Substitutions in a nanobody against adenosylcobinamide kinase

The target is adenosylcobinamide kinase/adenosylcobinamide-phosphate guanylyltransferase from Eubacterium pyruvativorans.

Target sequence: MIFIFGGAYQGKLEYALKRFRLEPSDAVCCDGEEVPPDLTEKKIICHFERLVLYCVKNGMDAPDYVRKLEKKLENRIVIMDDISRGVVPMDPLARRWREANGRVSCFLSSRASETVHVFCGLAETLGKDEEK

Starting nanobody, numbered sequentially along the chain: QVQLQESGGGSVQAGGSLRLSCVASGSISSRDSMDWYRQAPGKQRELVAGIYRSGFILYGDFVKGRFTISRDNAKNTVYLQMDSLKPEDTAVYYCAATLERTFLNFETYWGHGTQVTVSS

Modelled complex:
Amino acid sequence: MIFIFGGAYQGKLEYALKRFRLEPSDAVCCDGEEVPPDLTEKKIICHFERLVLYCVKNGMDAPDYVRKLEKKLENRIVIMDDISRGVVPMDPLARRWREANGRVSCFLSSRASETVHVFCGLAETLGKDEEK
Amino acid sequence: QVQLQESGGGSVQAGGSLRLSCVASGSISSRDSMDWYRQAPGKQRELVAGIYRSGFILYGDFVKGRFTISRDNAKNTVYLQMDSLKPEDTAVYYCAATLERTFLNFETYWGHGTQVTVSS
Repeated sequence: MIFIFGGAYQGKLEYALKRFRLEPSDAVCCDGEEVPPDLTEKKIICHFERLVLYCVKNGMDAPDYVRKLEKKLENRIVIMDDISRGVVPMDPLARRWREANGRVSCFLSSRASETVHVFCGLAETLGKDEEK
Repeated sequence: QVQLQESGGGSVQAGGSLRLSCVASGSISSRDSMDWYRQAPGKQRELVAGIYRSGFILYGDFVKGRFTISRDNAKNTVYLQMDSLKPEDTAVYYCAATLERTFLNFETYWGHGTQVTVSS
């Protein structure tokens, strides 16, 4: 899979659509309330941090849930907002969500064939060679 | 900046197979793609398949498992294995490379094309 990570409103989905010559209809976006029925049928899964939110809200272990999805994420593009930056939240749900997102993003980047960081209208491939 | 040389086109009977090759001169980065497009007479050019250095692959909907794209990074070469060929696959096949110039700004370089003809 390709993992695309960065702050909200940094152009991650637009970058994925343009680079991979895909249309908005090739994407499914998580909302934090339910698991989209077409989650594993779309080429792009956006707002993956909200799938983690769904897990946290329902008392699920998000890293374990995502690990069980790994095969279904092959040859897909996973887009996730970085919510770990800024002030540590006082709300216990937001803390659990931030911690769970950290663990999920580490797992995704460890399994991705390419990890792309999008920041302020720039894209960079992070710390991993595909093949020598 | 990037030059592309196709080979392997020709004529074949329906149900047959061909393997197209494309060699790139110049550097294709990890975020760039190498692609096959085709254009039949009177039709628009359409994506057949694309492949990234990361191993991410795209196929056009019409392929339906009949074609396989692959690459040899050491030789800077991309291949299209075409099986179960049909007369409707008759077209000029173009190798292409799509390079990321700046954020959201992509540029495509084209080969000269190779003719594939499938007779019934």

All structures and binding outcomes here are computed predictions, and none comes from an experiment.

1. Q: The starting nanobody is the first parent sequence, the best design so far. How does p.Arg31Asp in CDR1 compare with it?

A: Predicted affinity is about the same. Arg31 lies against target Arg19, like charge beside like, and forms a backbone hydrogen bond to it. Asp31 makes no lasting contact. Binder Asp32 and Asp61 gain salt bridges to target Arg19 and Lys43, perhaps offsetting lost hydrogen bonds to target Asn75 and Tyr15. The parent sequence stays.

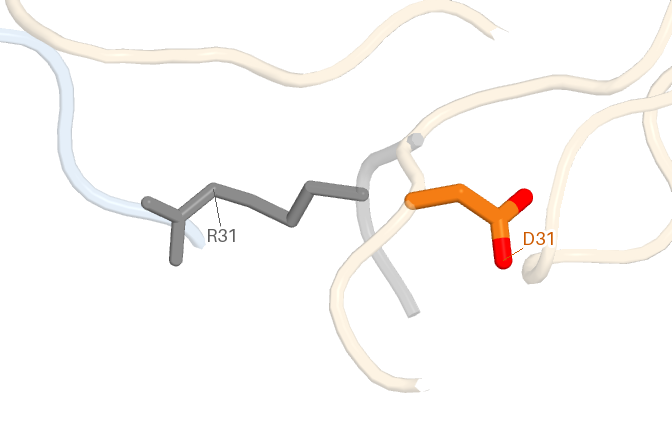
p.Arg31Asp, with the old binder overlaid on the new pose and no target residue near enough to draw; close-ups show old side chains in gray, new ones in orange and target residues in blue. Here and below, any dashes link polar atoms that lie close in one sampled model; only those that persist from model to model count as bonds in the text.

2. Q: What follows from p.Leu58Phe in CDR2 together with p.Phe103Asp in CDR3?

A: The variant ranks far lower and has no reliable pose. In the parent sequence, Leu58 rests on target Phe20, while Phe103 covers Gly11, Tyr15, Val118 and Gly121 to Ala123. A carboxylate probably suits that largely nonpolar patch poorly, but the bulkier Phe58 could also contribute. Both substitutions are dropped.

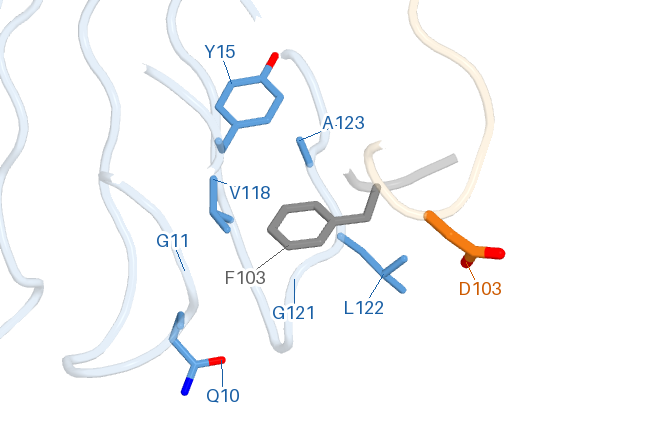
p.Phe103Asp with target residues including Tyr15, Val118, Leu122 and Ala123.

3. Q: How does p.Ser30Gly in CDR1 fare?

A: Its rank is essentially unchanged. Ser30 only grazes target Arg19, Glu114, Thr125 and Glu130, and Gly30 still brushes Arg19, so the serine side chain seems to add little. Ser30 is retained.

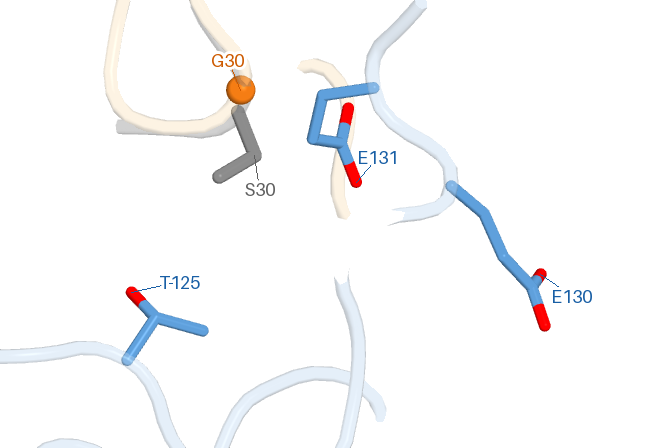
p.Ser30Gly with target Thr125, Glu130 and Glu131.

4. Q: What does p.Ser54Ala do in CDR2?

A: Predicted affinity falls. Both residues sit against target Ser113, but elsewhere binder Tyr52 loses its hydrogen bond to target Arg21, and binder Phe56 leaves Lys43. The serine hydroxyl may help position the loop, though the local contacts do not show how. Ser54 stays.

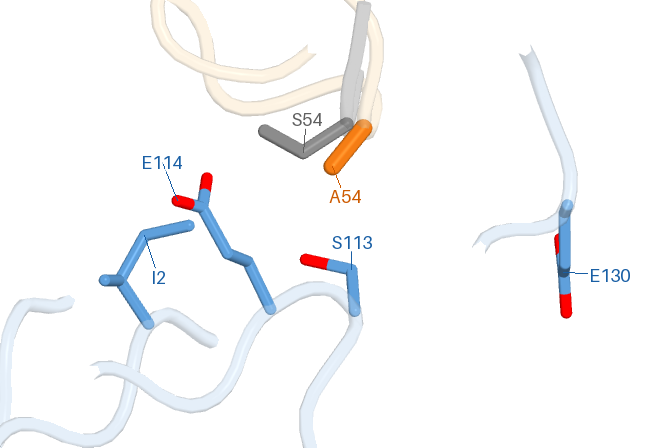
p.Ser54Ala with target Ile2, Ser113, Glu114 and Glu130.

5. Q: How does the pairing of p.Arg31Leu in CDR1 and p.Ile57Thr in CDR2 rank?

A: It is roughly level with the parent sequence. Leu31 gives up the arginine's contacts with target Arg19, which forms a salt bridge with binder Asp32. Thr57 merely skims target Asn75, where Ile57 has a backbone hydrogen bond, and binder Glu100 leaves target Tyr15. Gains and losses may cancel, and neither substitution is adopted here.

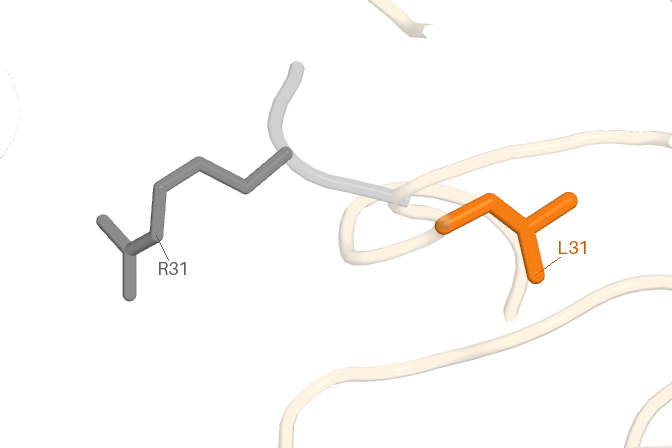
p.Arg31Leu, with the old binder overlaid on the new pose and no target residue within drawing range.

6. Q: What is the effect of p.Ile57Leu in CDR2?

A: Predicted affinity is higher. Both residues make the same backbone hydrogen bond to target Asn75, so that contact does not explain the gain. Leucine branches farther from the backbone than isoleucine and may let the loop settle more comfortably. This variant becomes the parent sequence.

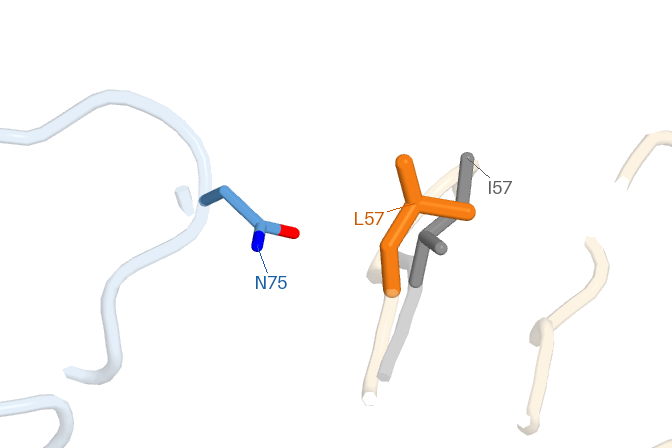
p.Ile57Leu with target Asn75.

7. Q: With Leu57 in place, what does p.Arg31Leu do?

A: The variant is expected to be a stronger binder. In this parent sequence, Arg31 hydrogen-bonds to target Tyr15, Arg19 and Ala123, but holds its positive charge near Arg19. Leu31 has no persistent contact, and the pose shifts. Binder Asp32 pairs with target Arg19, Phe56 reaches Met1, and Tyr59 gains a backbone hydrogen bond to Lys43, while binder Tyr52, Leu57 and Glu100 each lose a hydrogen bond. Relief of repulsion may help, but variants 1 and 5 also remove the arginine without a gain, so context appears to matter. Leu31 is carried forward.

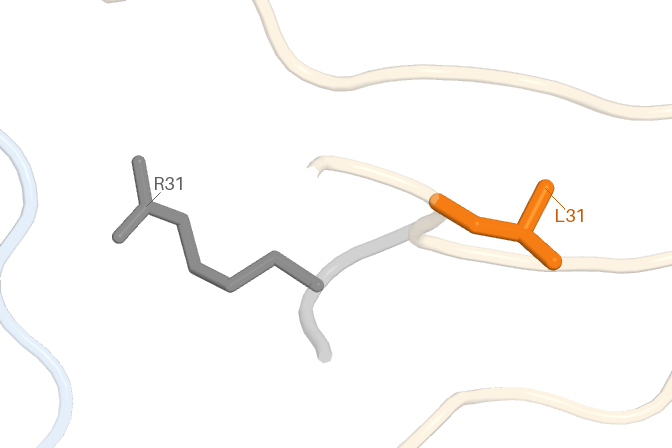
p.Arg31Leu, with the earlier binder superimposed on the new pose and no target residue close enough to show.

8. Q: What happens when p.Leu57Ile in CDR2 accompanies p.Thr98Leu in CDR3?

A: The result is a predicted loss. Leu98 trades the threonine's hydrogen bond to target Arg21 for packing against Arg19 and Arg21. Either residue at 57 only grazes target Asn75. Binder Tyr52 regains its hydrogen bond to the Arg19 backbone, while Tyr59 loses its bond to target Lys43. Undoing variant 6 may account for some of the loss, but the two effects cannot be separated. Both substitutions are discarded.

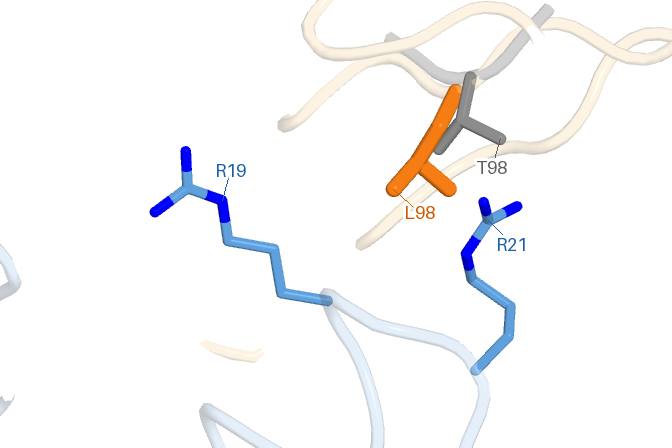
p.Thr98Leu with target Arg19 and Arg21.

9. Q: How does p.Phe103Leu in CDR3 compare?

A: Predicted affinity holds about steady. Phe103 lies across target Tyr15 and Gly121 to Ala123, whereas the smaller Leu103 keeps no consistent contact. Neighboring binder Leu104 now reaches Ala123 and may compensate, so the aromatic ring seems dispensable here. Without a gain, Phe103 remains.

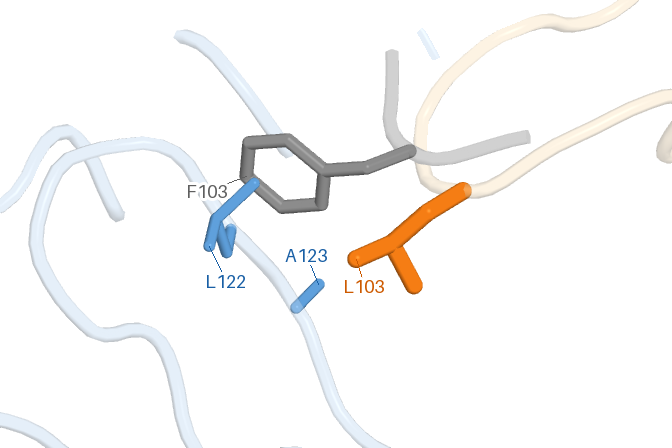
p.Phe103Leu near target Leu122 and Ala123, with the old binder overlaid on the new pose.

10. Q: What comes of combining p.Tyr52Asp in CDR2 with p.Phe106Tyr in CDR3?

A: Predicted affinity falls sharply, and the complex cannot be placed with confidence. In the parent sequence, Tyr52 leans on target Phe20 and hydrogen-bonds to Arg21, while Phe106 lies against Lys18 and Arg19. A short, charged aspartate cannot replace a ring against Phe20, making it the likelier cause, although it is not tested alone. The parent sequence is kept.

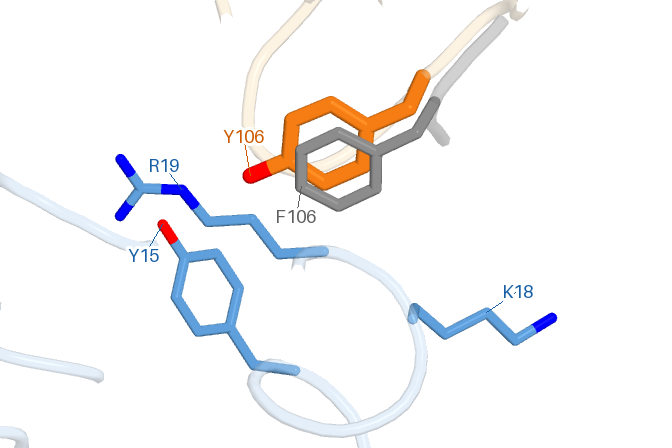
p.Phe106Tyr near target Tyr15, Lys18 and Arg19, with the variant overlaid on the earlier design's pose.

11. Q: How do p.Asp32Ala in CDR1 and p.Glu100Val in CDR3 fare together?

A: The variant is expected to be a much weaker binder, and its pose is uncertain. Alanine cannot make the salt bridge that Asp32 forms with target Arg19, whereas Glu100 has only a glancing contact with target Tyr15 to lose. That points toward position 32, though both substitutions remove negative charge and may share the effect. Neither is kept.

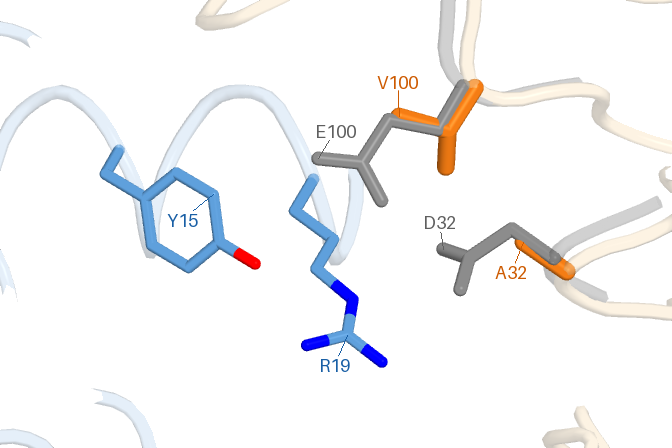
p.Asp32Ala and p.Glu100Val with target Tyr15 and Arg19.

12. Q: What results from p.Thr98Val with p.Phe106Tyr, both in CDR3?

A: Predicted affinity rises. Valine, shaped like threonine but nonpolar, packs against target Arg21 instead of hydrogen-bonding to it. Tyr106 keeps the ring's contact with Arg19 but not Lys18, and binder Leu104 also settles against Arg19. Binder Tyr37 and Tyr59 lose hydrogen bonds to target Arg21 and Lys43, and binder Asp61 nears the like-charged target Asp26. Better packing along the arginine side chains may outweigh these costs, but neither substitution can take sole credit. Both enter the parent sequence, and the tolerance of Tyr106 strengthens the case against Asp52 in variant 10.

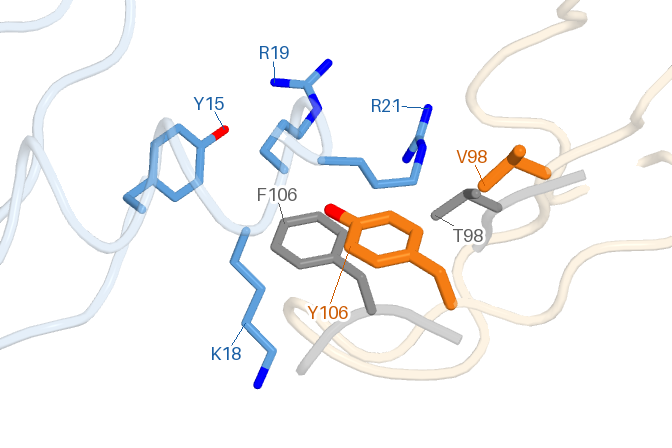
p.Thr98Val and p.Phe106Tyr with target Tyr15, Lys18, Arg19 and Arg21.

13. Q: What does p.Ser54Arg do in CDR2?

A: The variant ranks about the same. In place of the serine's contact with target Ser113, the long arginine lies against Glu114 and forms a salt bridge with Asp129. Binder Leu104 also adds a backbone hydrogen bond to target Lys18. The cost of immobilizing and desolvating a flexible, charged side chain may cancel these additions. Ser54 is retained.

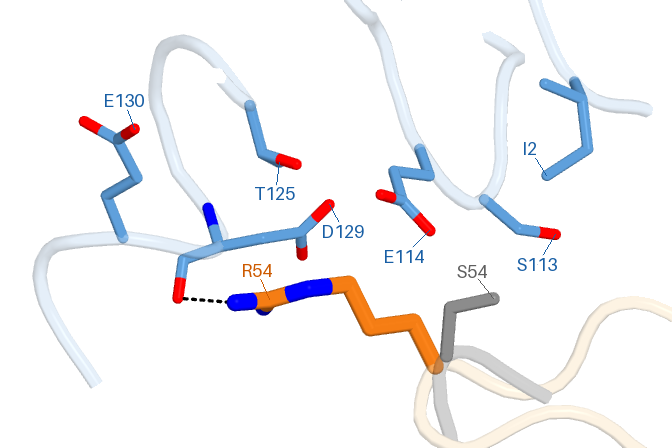
p.Ser54Arg with target residues including Ser113, Glu114 and Asp129.

14. Q: How does p.Asp32Gln in CDR1 plus p.Tyr106Glu in CDR3 compare?

A: There is a large predicted loss, with no dependable pose. Both original residues engage target Arg19, Asp32 through charge and Tyr106 through packing. Neutral glutamine cannot form the salt bridge, and glutamate lacks the ring. Either change could be responsible, and moving the negative charge to position 106 does not preserve the predicted binding. The parent sequence stands.

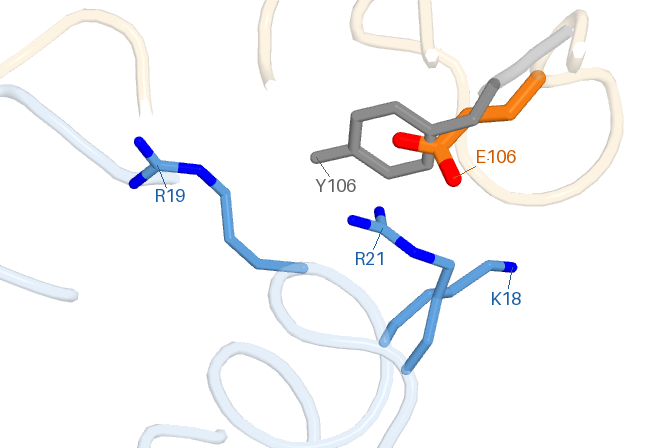
p.Tyr106Glu near target Lys18, Arg19 and Arg21, with the variant overlaid on the earlier design's pose.

15. Q: What is the effect of p.Ser33Glu in CDR1?

A: Predicted affinity is far lower. Ser33 hydrogen-bonds to target Arg21, but glutamate does not turn this into a salt bridge. The nanobody adopts a different pose, with Glu33 paired to target Lys68 and close to the like-charged Asp64. The longer side chain probably does not fit beside Arg21. Ser33 stays.

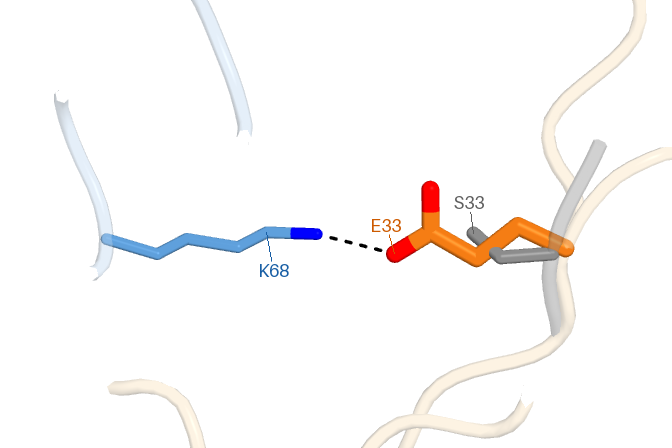
p.Ser33Glu near target Lys68, with the old binder overlaid on the new pose.

The best design is variant 12, carrying p.Arg31Leu, p.Ile57Leu, p.Thr98Val and p.Phe106Tyr. It ranks far higher than the starting nanobody, and its interface is predicted with confidence.

Final sequence: QVQLQESGGGSVQAGGSLRLSCVASGSISSLDSMDWYRQAPGKQRELVAGIYRSGFLLYGDFVKGRFTISRDNAKNTVYLQMDSLKPEDTAVYYCAAVLERTFLNYETYWGHGTQVTVSS

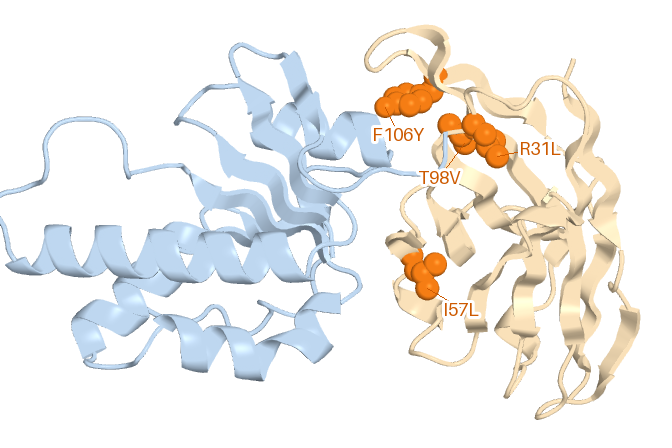
The whole final complex, with the target in pale blue, the binder in pale orange and side chains that differ from the start as orange spheres.

The predictions favor a binder that surrounds target Arg19 and Arg21 with both negative charge and packing. Binder Asp32 pairs with Arg19, while Leu104 and an aromatic residue at 106 lie against it. Arg21 takes a salt bridge from Asp35, hydrogen bonds from Tyr52 and the small Ser33, and packing from Val98.

Hydrophobic side chains cover the flanks. Binder Tyr52 and Phe56 meet target Phe20, with Phe56 extending to Met1, Ile2 and Asn75 to Ile77, although position 56 is never varied. Phe103 covers target Tyr15 and Gly121 to Ala123, and leucine is tolerated in its place. At the edges, the predictions prefer leucine at 57, leucine over arginine at 31 alongside it, and polar serine or arginine over alanine at 54.

They disfavor glutamate at 33 and, on the evidence of paired substitutions only, removing the charge at 32 or replacing the rings at 52, 103 and 106 with acids. Even on this basic surface, added negative charge is no predicted substitute for a good fit.